# Fitting a helical minibinder to a bacterial DNA methyltransferase

A protein surface that mixes hydrophobic side chains, exposed backbone and acidic loops poses a problem of compensation. Covering the hydrophobic groups is favorable, but any polar group that loses its water along the way needs a new partner. The site considered here, on a bacterial methylated-DNA--protein-cysteine methyltransferase, presented this problem to a minibinder of 77 residues.

Target sequence: MTQTCYLEMPSPIGKLTLTCSDDGITGVHMDTGHFNLPAQARRGHPLLDQARRQLEEYFAGRRKEFELPLAAQGTEFQRRVWARLCDIPFGETASYGQVAARVGKPKASRAVGLANGANPIGIIVPCHRVIGADGKLTGYGGGTHRKQWLLDHESKVTGKPAKA

Starting binder sequence: SRQEALRRVIRRLERFIRRMERKKRRGEGSSPEFLFGLKQARNMLRVLRAYENNIRNEEQFREYMRILERFIRRASQ

Modelled complex:
């Protein structure tokens, strides 16, 4: 079985729990009470040291893109959606419909929203950058206040409004 | 030496990445899955290069070698 490793770090949006396997980053989990580490999770891993450093740089406004191998578990559709999320630039947003078109299923906005909410690698896979056509911040597992904080942070760093 | 062994495996990853990049340039690698895999390999190489000269003991070396060899094996399938 794949060994899960973890590391905790403070952040402006609360404690983050980072997880990985030898294949890459598997999760960035926010302190919502809904995440539990596997019983045999081991503290520490070289990939997590890099993820922590890059997240620190992101929160400091010095990093706009992440350079980390990713290994999130999911269906083929979920992985396609998550890959397209990574194409949304820092400080920009996309609608669920725009992401649906980019994955080749333009009528599947609701399914994209579900996949977006199931994203296990918060921030690094930028599900916070997907918003509703009406501007609603629904579908974020860390809560809309964390999603708004992340969007505001990116807007401040770029000096531009983050709205699509 | 540990550095030499690590460099040999890093060169294997570099050759794998160059092969994938050639496929992309020839138009043979345009699927989202292929492009994601290429990005993953590049990011793993960056992580491993960052640690190349920082390995200080045998346990750390074995851990990094295990990670790299597993990644290359899975990426090659």

All structures were computed, and every reported effect reflects a prediction of interface quality rather than a measurement.

In the starting model, helix 2 of the binder lay against target residues Glu67 to Leu70 and reached the target's Pro46, Leu47 and Gln50. Helix 3 met His45 and Pro46 of the target and extended arginines toward its Asp22 and Asp23. Each variant was made from, and compared with, the best design at that point, called the current lead.

## Side chains along helices 2 and 3

Predicted engagement of the target by the M44L+R70E variant waned sharply. In the starting binder, Met44 rested against the target's Leu47 and Pro69, while Arg70 formed a salt bridge with the target's Asp23. The variant could not be placed reliably, so its contacts were unknown. Glutamate at position 70 would replace an attraction with a repulsion, and branched leucine might fit differently from flexible methionine, but this comparison could not separate the two effects. Neither mutation was kept.

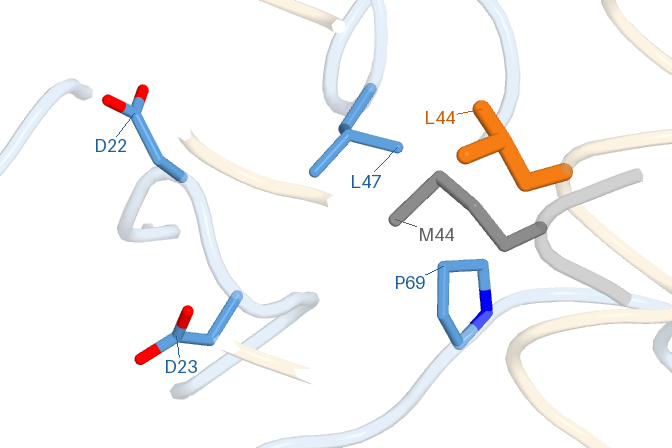
M44L is shown with the variant laid onto the earlier design's pose, the old side chain in gray, the new one in orange, and target residues Asp22, Asp23, Leu47 and Pro69 in blue. Dashes in these pictures mark polar contacts in a single prediction; the text goes by what most predictions agree on, which may be fewer bonds.

After N43L, the binder was predicted to hold the target more loosely than the current lead did. Binder Asn43 had nestled against the target's Glu67, Leu68 and Pro69 and made a hydrogen bond to the Leu68 backbone. No dependable arrangement emerged with leucine, which is somewhat bulkier and has no polar group to offer a backbone. Either difference might have mattered, and the starting design remained the lead.

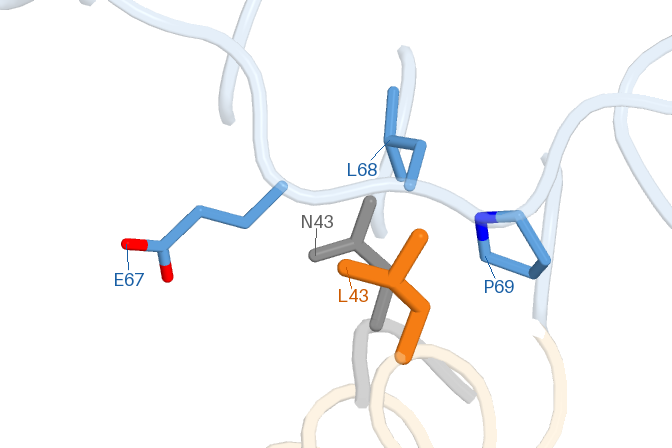
N43L is shown beside target residues Glu67, Leu68 and Pro69.

Against the current lead, F71E likely lost on predicted binding, and by a wide margin. Binder Phe71 had only grazed the target's Asp23, and the variant had no trustworthy bound model, so direct contacts explained little. The aromatic ring may have supported the binder's own fold, or a new carboxylate may have been unwelcome near the acidic loop. Phenylalanine was retained.

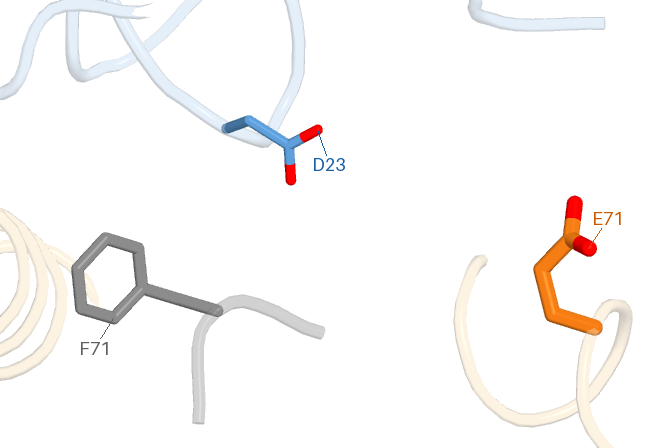
F71E is shown near target Asp23, with the variant superimposed on the earlier design's pose.

The modelled affinity of the Y64V+I67M variant seemed higher than that of the current lead. Valine at binder position 64 touched the target's Pro46, as tyrosine had. At position 67, isoleucine had contacted the target's Asp22, His45 and Pro46, whereas methionine lay against His45 and Leu47. Its longer, unbranched chain plausibly reached the hydrophobic leucine more easily.

Elsewhere, binder Phe36 gained contact with target Ala83 and binder Arg70 with target Asp22, while binder Met44 drew away from target Leu47. Neither mutation could be credited alone, and both were carried forward in the new lead.

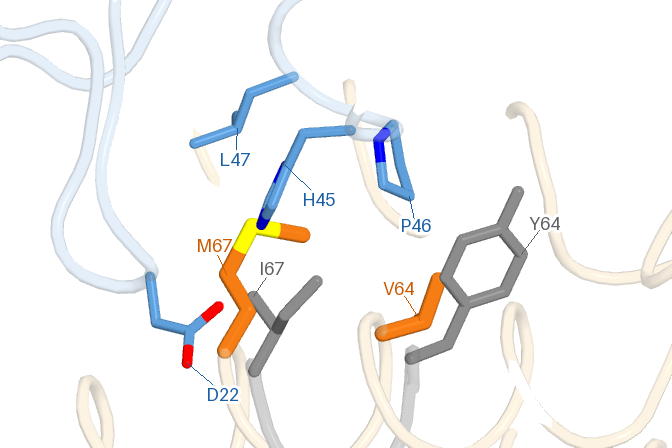
Y64V+I67M is shown with target residues Asp22, His45, Pro46 and Leu47.

## The middle of helix 2 and the acidic loop

The binder with V47A was a weaker predicted hit than the current lead. Its Val47 had fitted against Leu47 and Gln50 of the target, whereas alanine made only a hydrogen bond from its backbone to Gln50. Helix 3 also lost contacts, those of Glu63 and Val64 with target Pro46 and that of Arg70 with target Asp22. Valine's methyl groups therefore seemed to help seat both helices, and valine stayed.

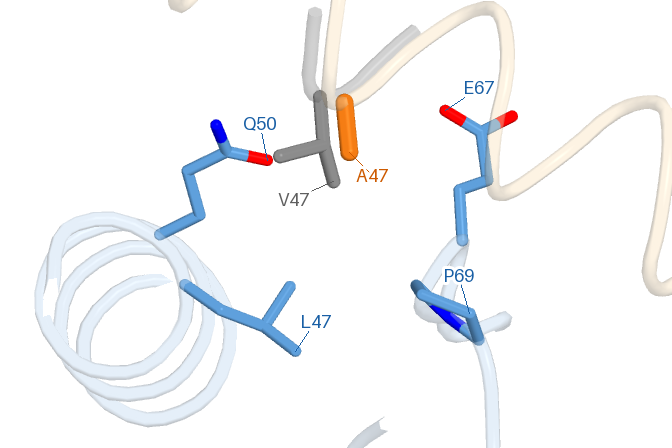
V47A is shown among target residues Leu47, Gln50, Glu67 and Pro69.

Computed engagement by the N43L+V47I variant fell steeply. The lead had used Asn43 to bond with the target's Leu68 backbone and Val47 to cover the target's Leu47 and Gln50, but the variant found no convincing position. Enlarging residues on successive helical turns may have crowded the interface while also removing a polar contact. The share due to isoleucine was unknown, and the pair was discarded.

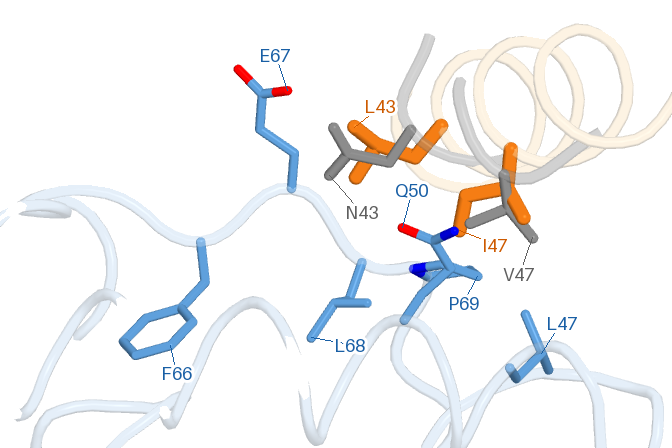
N43L+V47I is shown with target residues Leu47, Gln50 and Phe66 through Pro69.

With N43L alone, the binder was expected to grip the target far more loosely than the current lead did. The contacts of Asn43 with target residues Glu67 to Pro69 again gave way to an uncertain complex. Leucine had now fared poorly in two backgrounds, and it needed no help from V47I to cause a large predicted loss. The lead was unchanged.

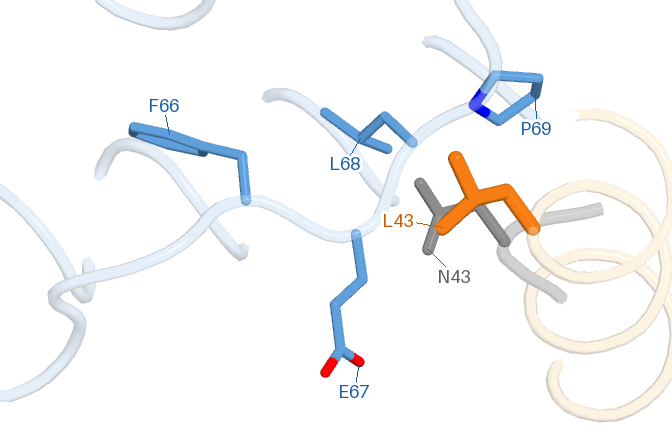
N43L is shown against target residues Phe66, Glu67, Leu68 and Pro69.

R66N likely tied with the current lead on predicted binding. Binder Arg66 had both touched the target's Asp22 and formed a salt bridge with it. Asparagine preserved the touch without the charge, and binder Glu63 gained contact with target His45. The salt bridge apparently contributed little, as is common when water competes for both partners. The mutation was not adopted.

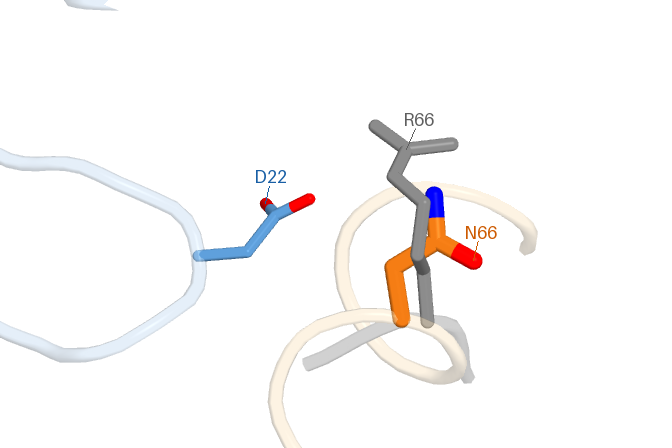
R66N is shown next to target Asp22.

The computed affinity of the K39W+N43F variant appeared much lower than that of the current lead. Binder Lys39 had made only glancing contact with target Cys86, while Asn43 had sat directly on the target loop around Leu68. With both aromatic rings present, no reliable complex was obtained. Phenylalanine may have been too large for position 43, although tryptophan could also have been responsible. Both were dropped.

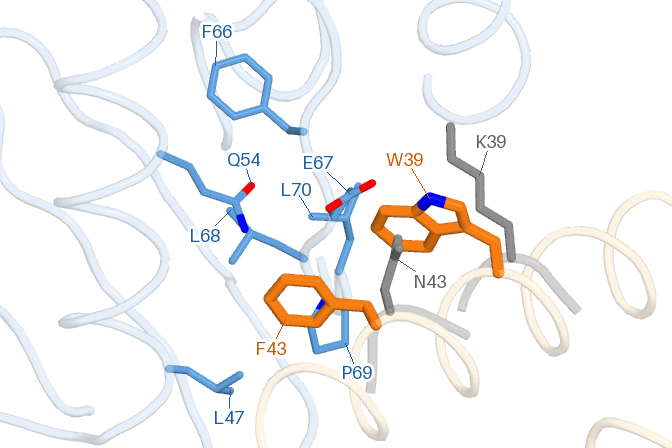
K39W+N43F is shown laid onto the earlier design's pose, with target residues Leu47, Gln54 and Phe66 through Leu70.

The binder with N43A was predicted to be a hit comparable to the current lead. Alanine still rested on the target's Glu67, Leu68 and Pro69, although the side-chain hydrogen bond was gone. Binder Gln40 now bonded to the Leu68 backbone, and binder Arg70 and Arg74 added contacts with target Asp23.

This result clarified the leucine variants. Neither alanine nor leucine could supply asparagine's hydrogen bond, yet only leucine was penalized, which suggested that size and shape mattered more here than that bond. The lead kept Asn43.

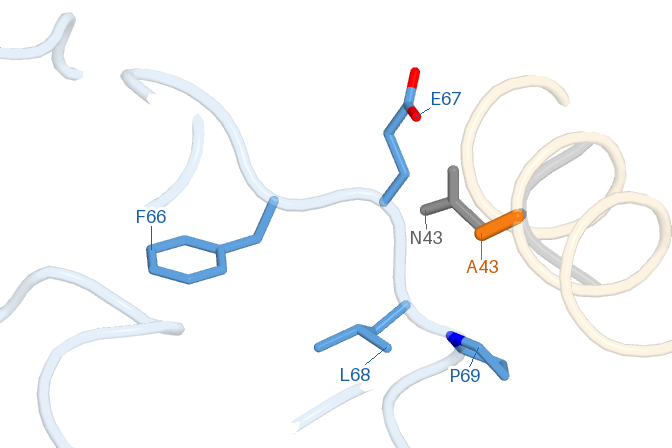
N43A is shown alongside target residues Phe66 through Pro69.

## The middle of helix 3

Predicted engagement of the target by the E63A variant intensified. Alanine at binder position 63 lay against the target's Pro46 just as glutamate had, and the only change elsewhere was the loss of contact between binder Gln40 and target Pro69. The contacts thus offered no clear explanation. A methyl group may suit the nonpolar proline ring better than a carboxylate that prefers to stay hydrated, and alanine also favors helix formation. This variant became the lead.

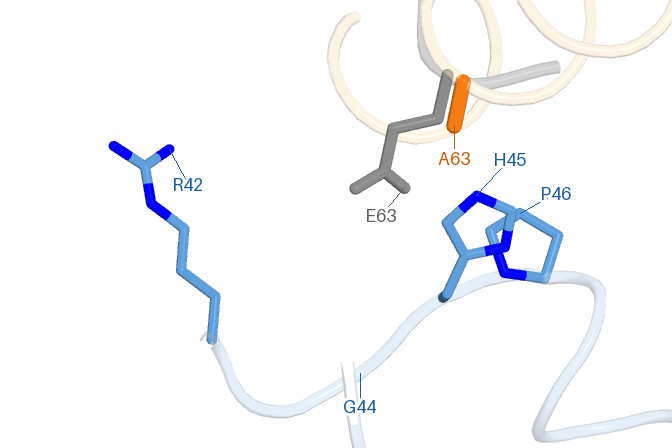
E63A is shown with target residues Arg42, Gly44, His45 and Pro46.

After L68G, the binder was modelled as holding the target more tightly than the current lead did. Neither leucine nor glycine at binder position 68 made lasting contact with the target, but binder Val47 gained contact with target Pro69 and binder Ala63 with target His45. Since glycine usually destabilizes a helix, the benefit was presumably indirect, perhaps because removing bulk let the helices settle differently. L68G was carried forward.

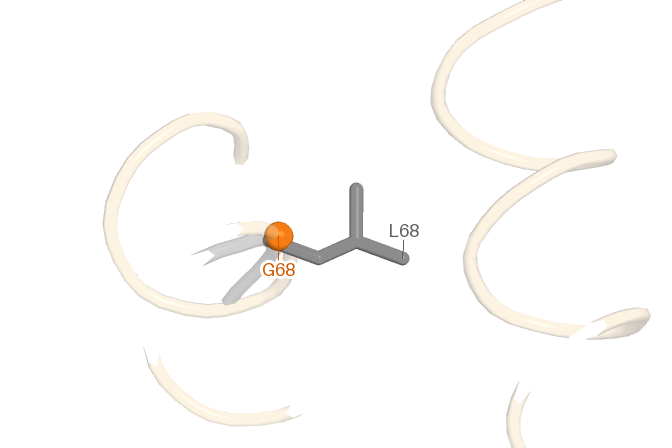
L68G is shown on the binder, with no target residue near enough to be drawn.

## The flanks of the interface

Against the current lead, K39Y likely lost heavily on predicted binding. Binder Lys39 had merely brushed the target's Phe66, and the tyrosine variant could not be positioned with confidence. So slight a contact did not account for the result. Both variants with an aromatic residue at position 39 had fared badly, however, suggesting that a rigid ring fitted poorly or that the positive charge was useful. Lysine was retained.

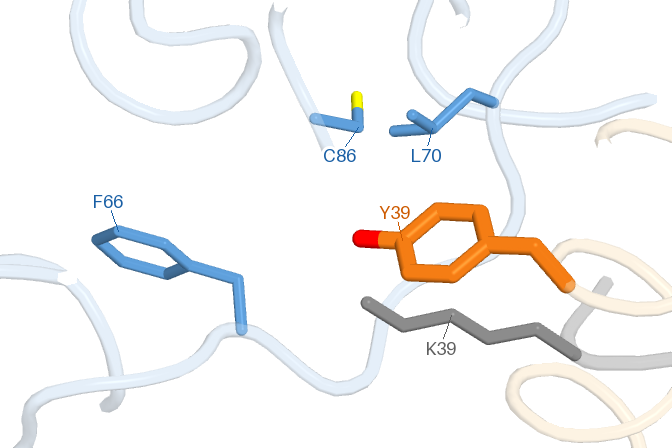
K39Y is shown with target residues Phe66, Leu70 and Cys86.

The predicted affinity of the M44L+R70I variant seemed about the same as that of the current lead. Leucine preserved the contact of binder position 44 with target Pro69, while isoleucine at position 70 exchanged the salt bridge to target Asp23 for contact with Asp22. The binder also lost a hydrogen bond from its Pro32 backbone to target Arg84, along with the packing of Val47 on target Pro69 and of Arg74 on target Asp23.

Because M44L was tolerated here, the earlier loss with M44L+R70E more plausibly arose from placing a negative charge beside the aspartates, although the backgrounds differed. The lead did not change.

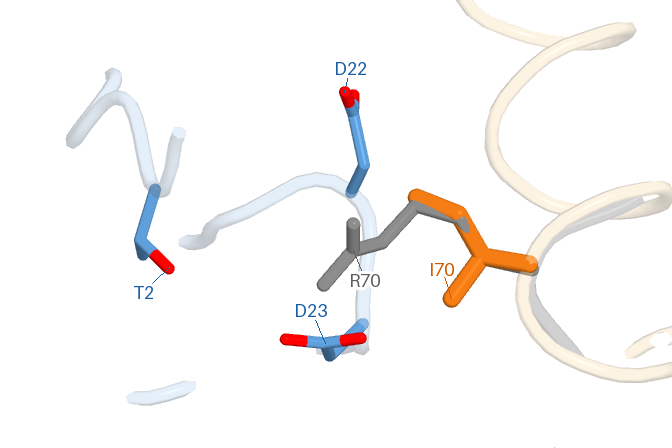
R70I is shown near target residues Thr2, Asp22 and Asp23.

## The surface around target Leu47

The binder with M67N was a weaker hit than the current lead in the prediction. In that lead, binder Met67 spanned the target's Asp22, His45 and Leu47. Asparagine still touched Leu47 and made a hydrogen bond to the Asp22 backbone, but it no longer reached His45. The new bond apparently did not repay the loss of a long nonpolar side chain, and methionine stayed.

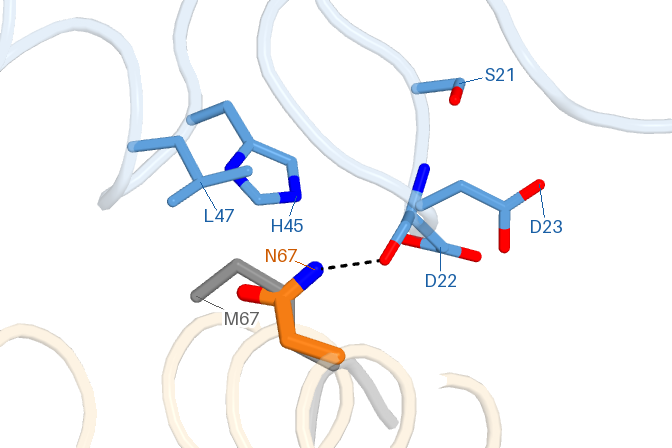
M67N is shown with target residues Ser21, Asp22, Asp23, His45 and Leu47.

Modelled engagement by the V47Y variant persisted essentially unchanged. Binder Val47 had contacted the target's Leu47 and Pro69, whereas tyrosine lay across Pro46, Leu47 and Gln50. Binder Met67 traded target His45 for Gly24, and binder Arg70 gained contact with target Asp22. There seemed to be room for a ring, but it redistributed the packing without evident benefit and was not adopted.

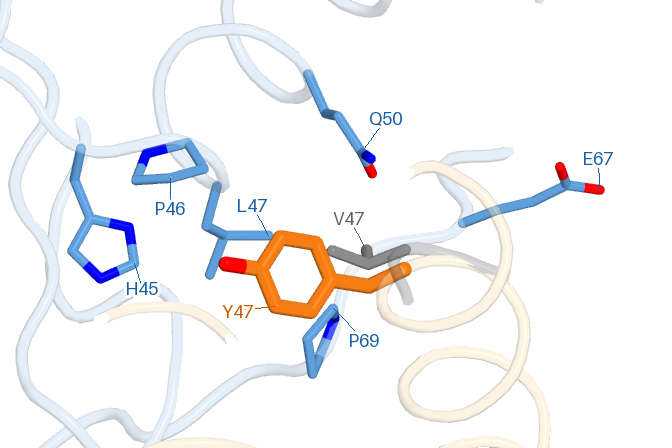
V47Y is shown among target residues His45, Pro46, Leu47, Gln50, Glu67 and Pro69.

## The interface as a whole

The best design overall carried E63A+Y64V+I67M+L68G, all in helix 3. It ranked far above the start in predicted binding, and its interface was modelled with confidence.

Final binder sequence: SRQEALRRVIRRLERFIRRMERKKRRGEGSSPEFLFGLKQARNMLRVLRAYENNIRNEEQFRAVMRMGERFIRRASQ

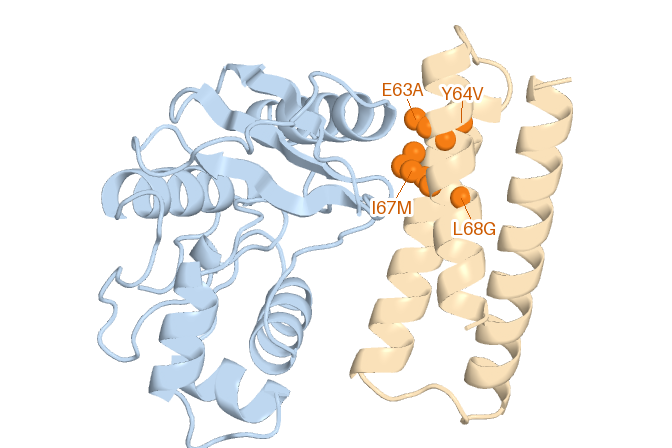
The final complex is shown with the target in pale blue, the binder in pale orange and the side chains that differ from the start as orange spheres.

The predictions favored a binder that covered the target's His45, Pro46, Leu47 and Pro69 with largely nonpolar side chains. On helix 3, this meant alanine rather than glutamate at position 63 and methionine rather than asparagine at 67, accompanied by Val64, whose own contribution was never isolated. On helix 2, position 47 needed more bulk than alanine, with valine and tyrosine both acceptable, whereas position 43 needed a compact residue such as asparagine or alanine. Binder Gln40 and Tyr51 supplied hydrogen bonds to the target's backbone but were not varied.

Near the target's Asp22 and Asp23, the predictions accepted positive or neutral residues at binder positions 66 and 70, but disfavored the variants with glutamate at 70 or 71. They also favored Lys39, Gly68 and Phe71 in the binder despite little direct contact. The changes to avoid were bulky hydrophobic residues at position 43, aromatic rings at 39, trimming the side chains over target Leu47, and adding negative charge beside the acidic loop.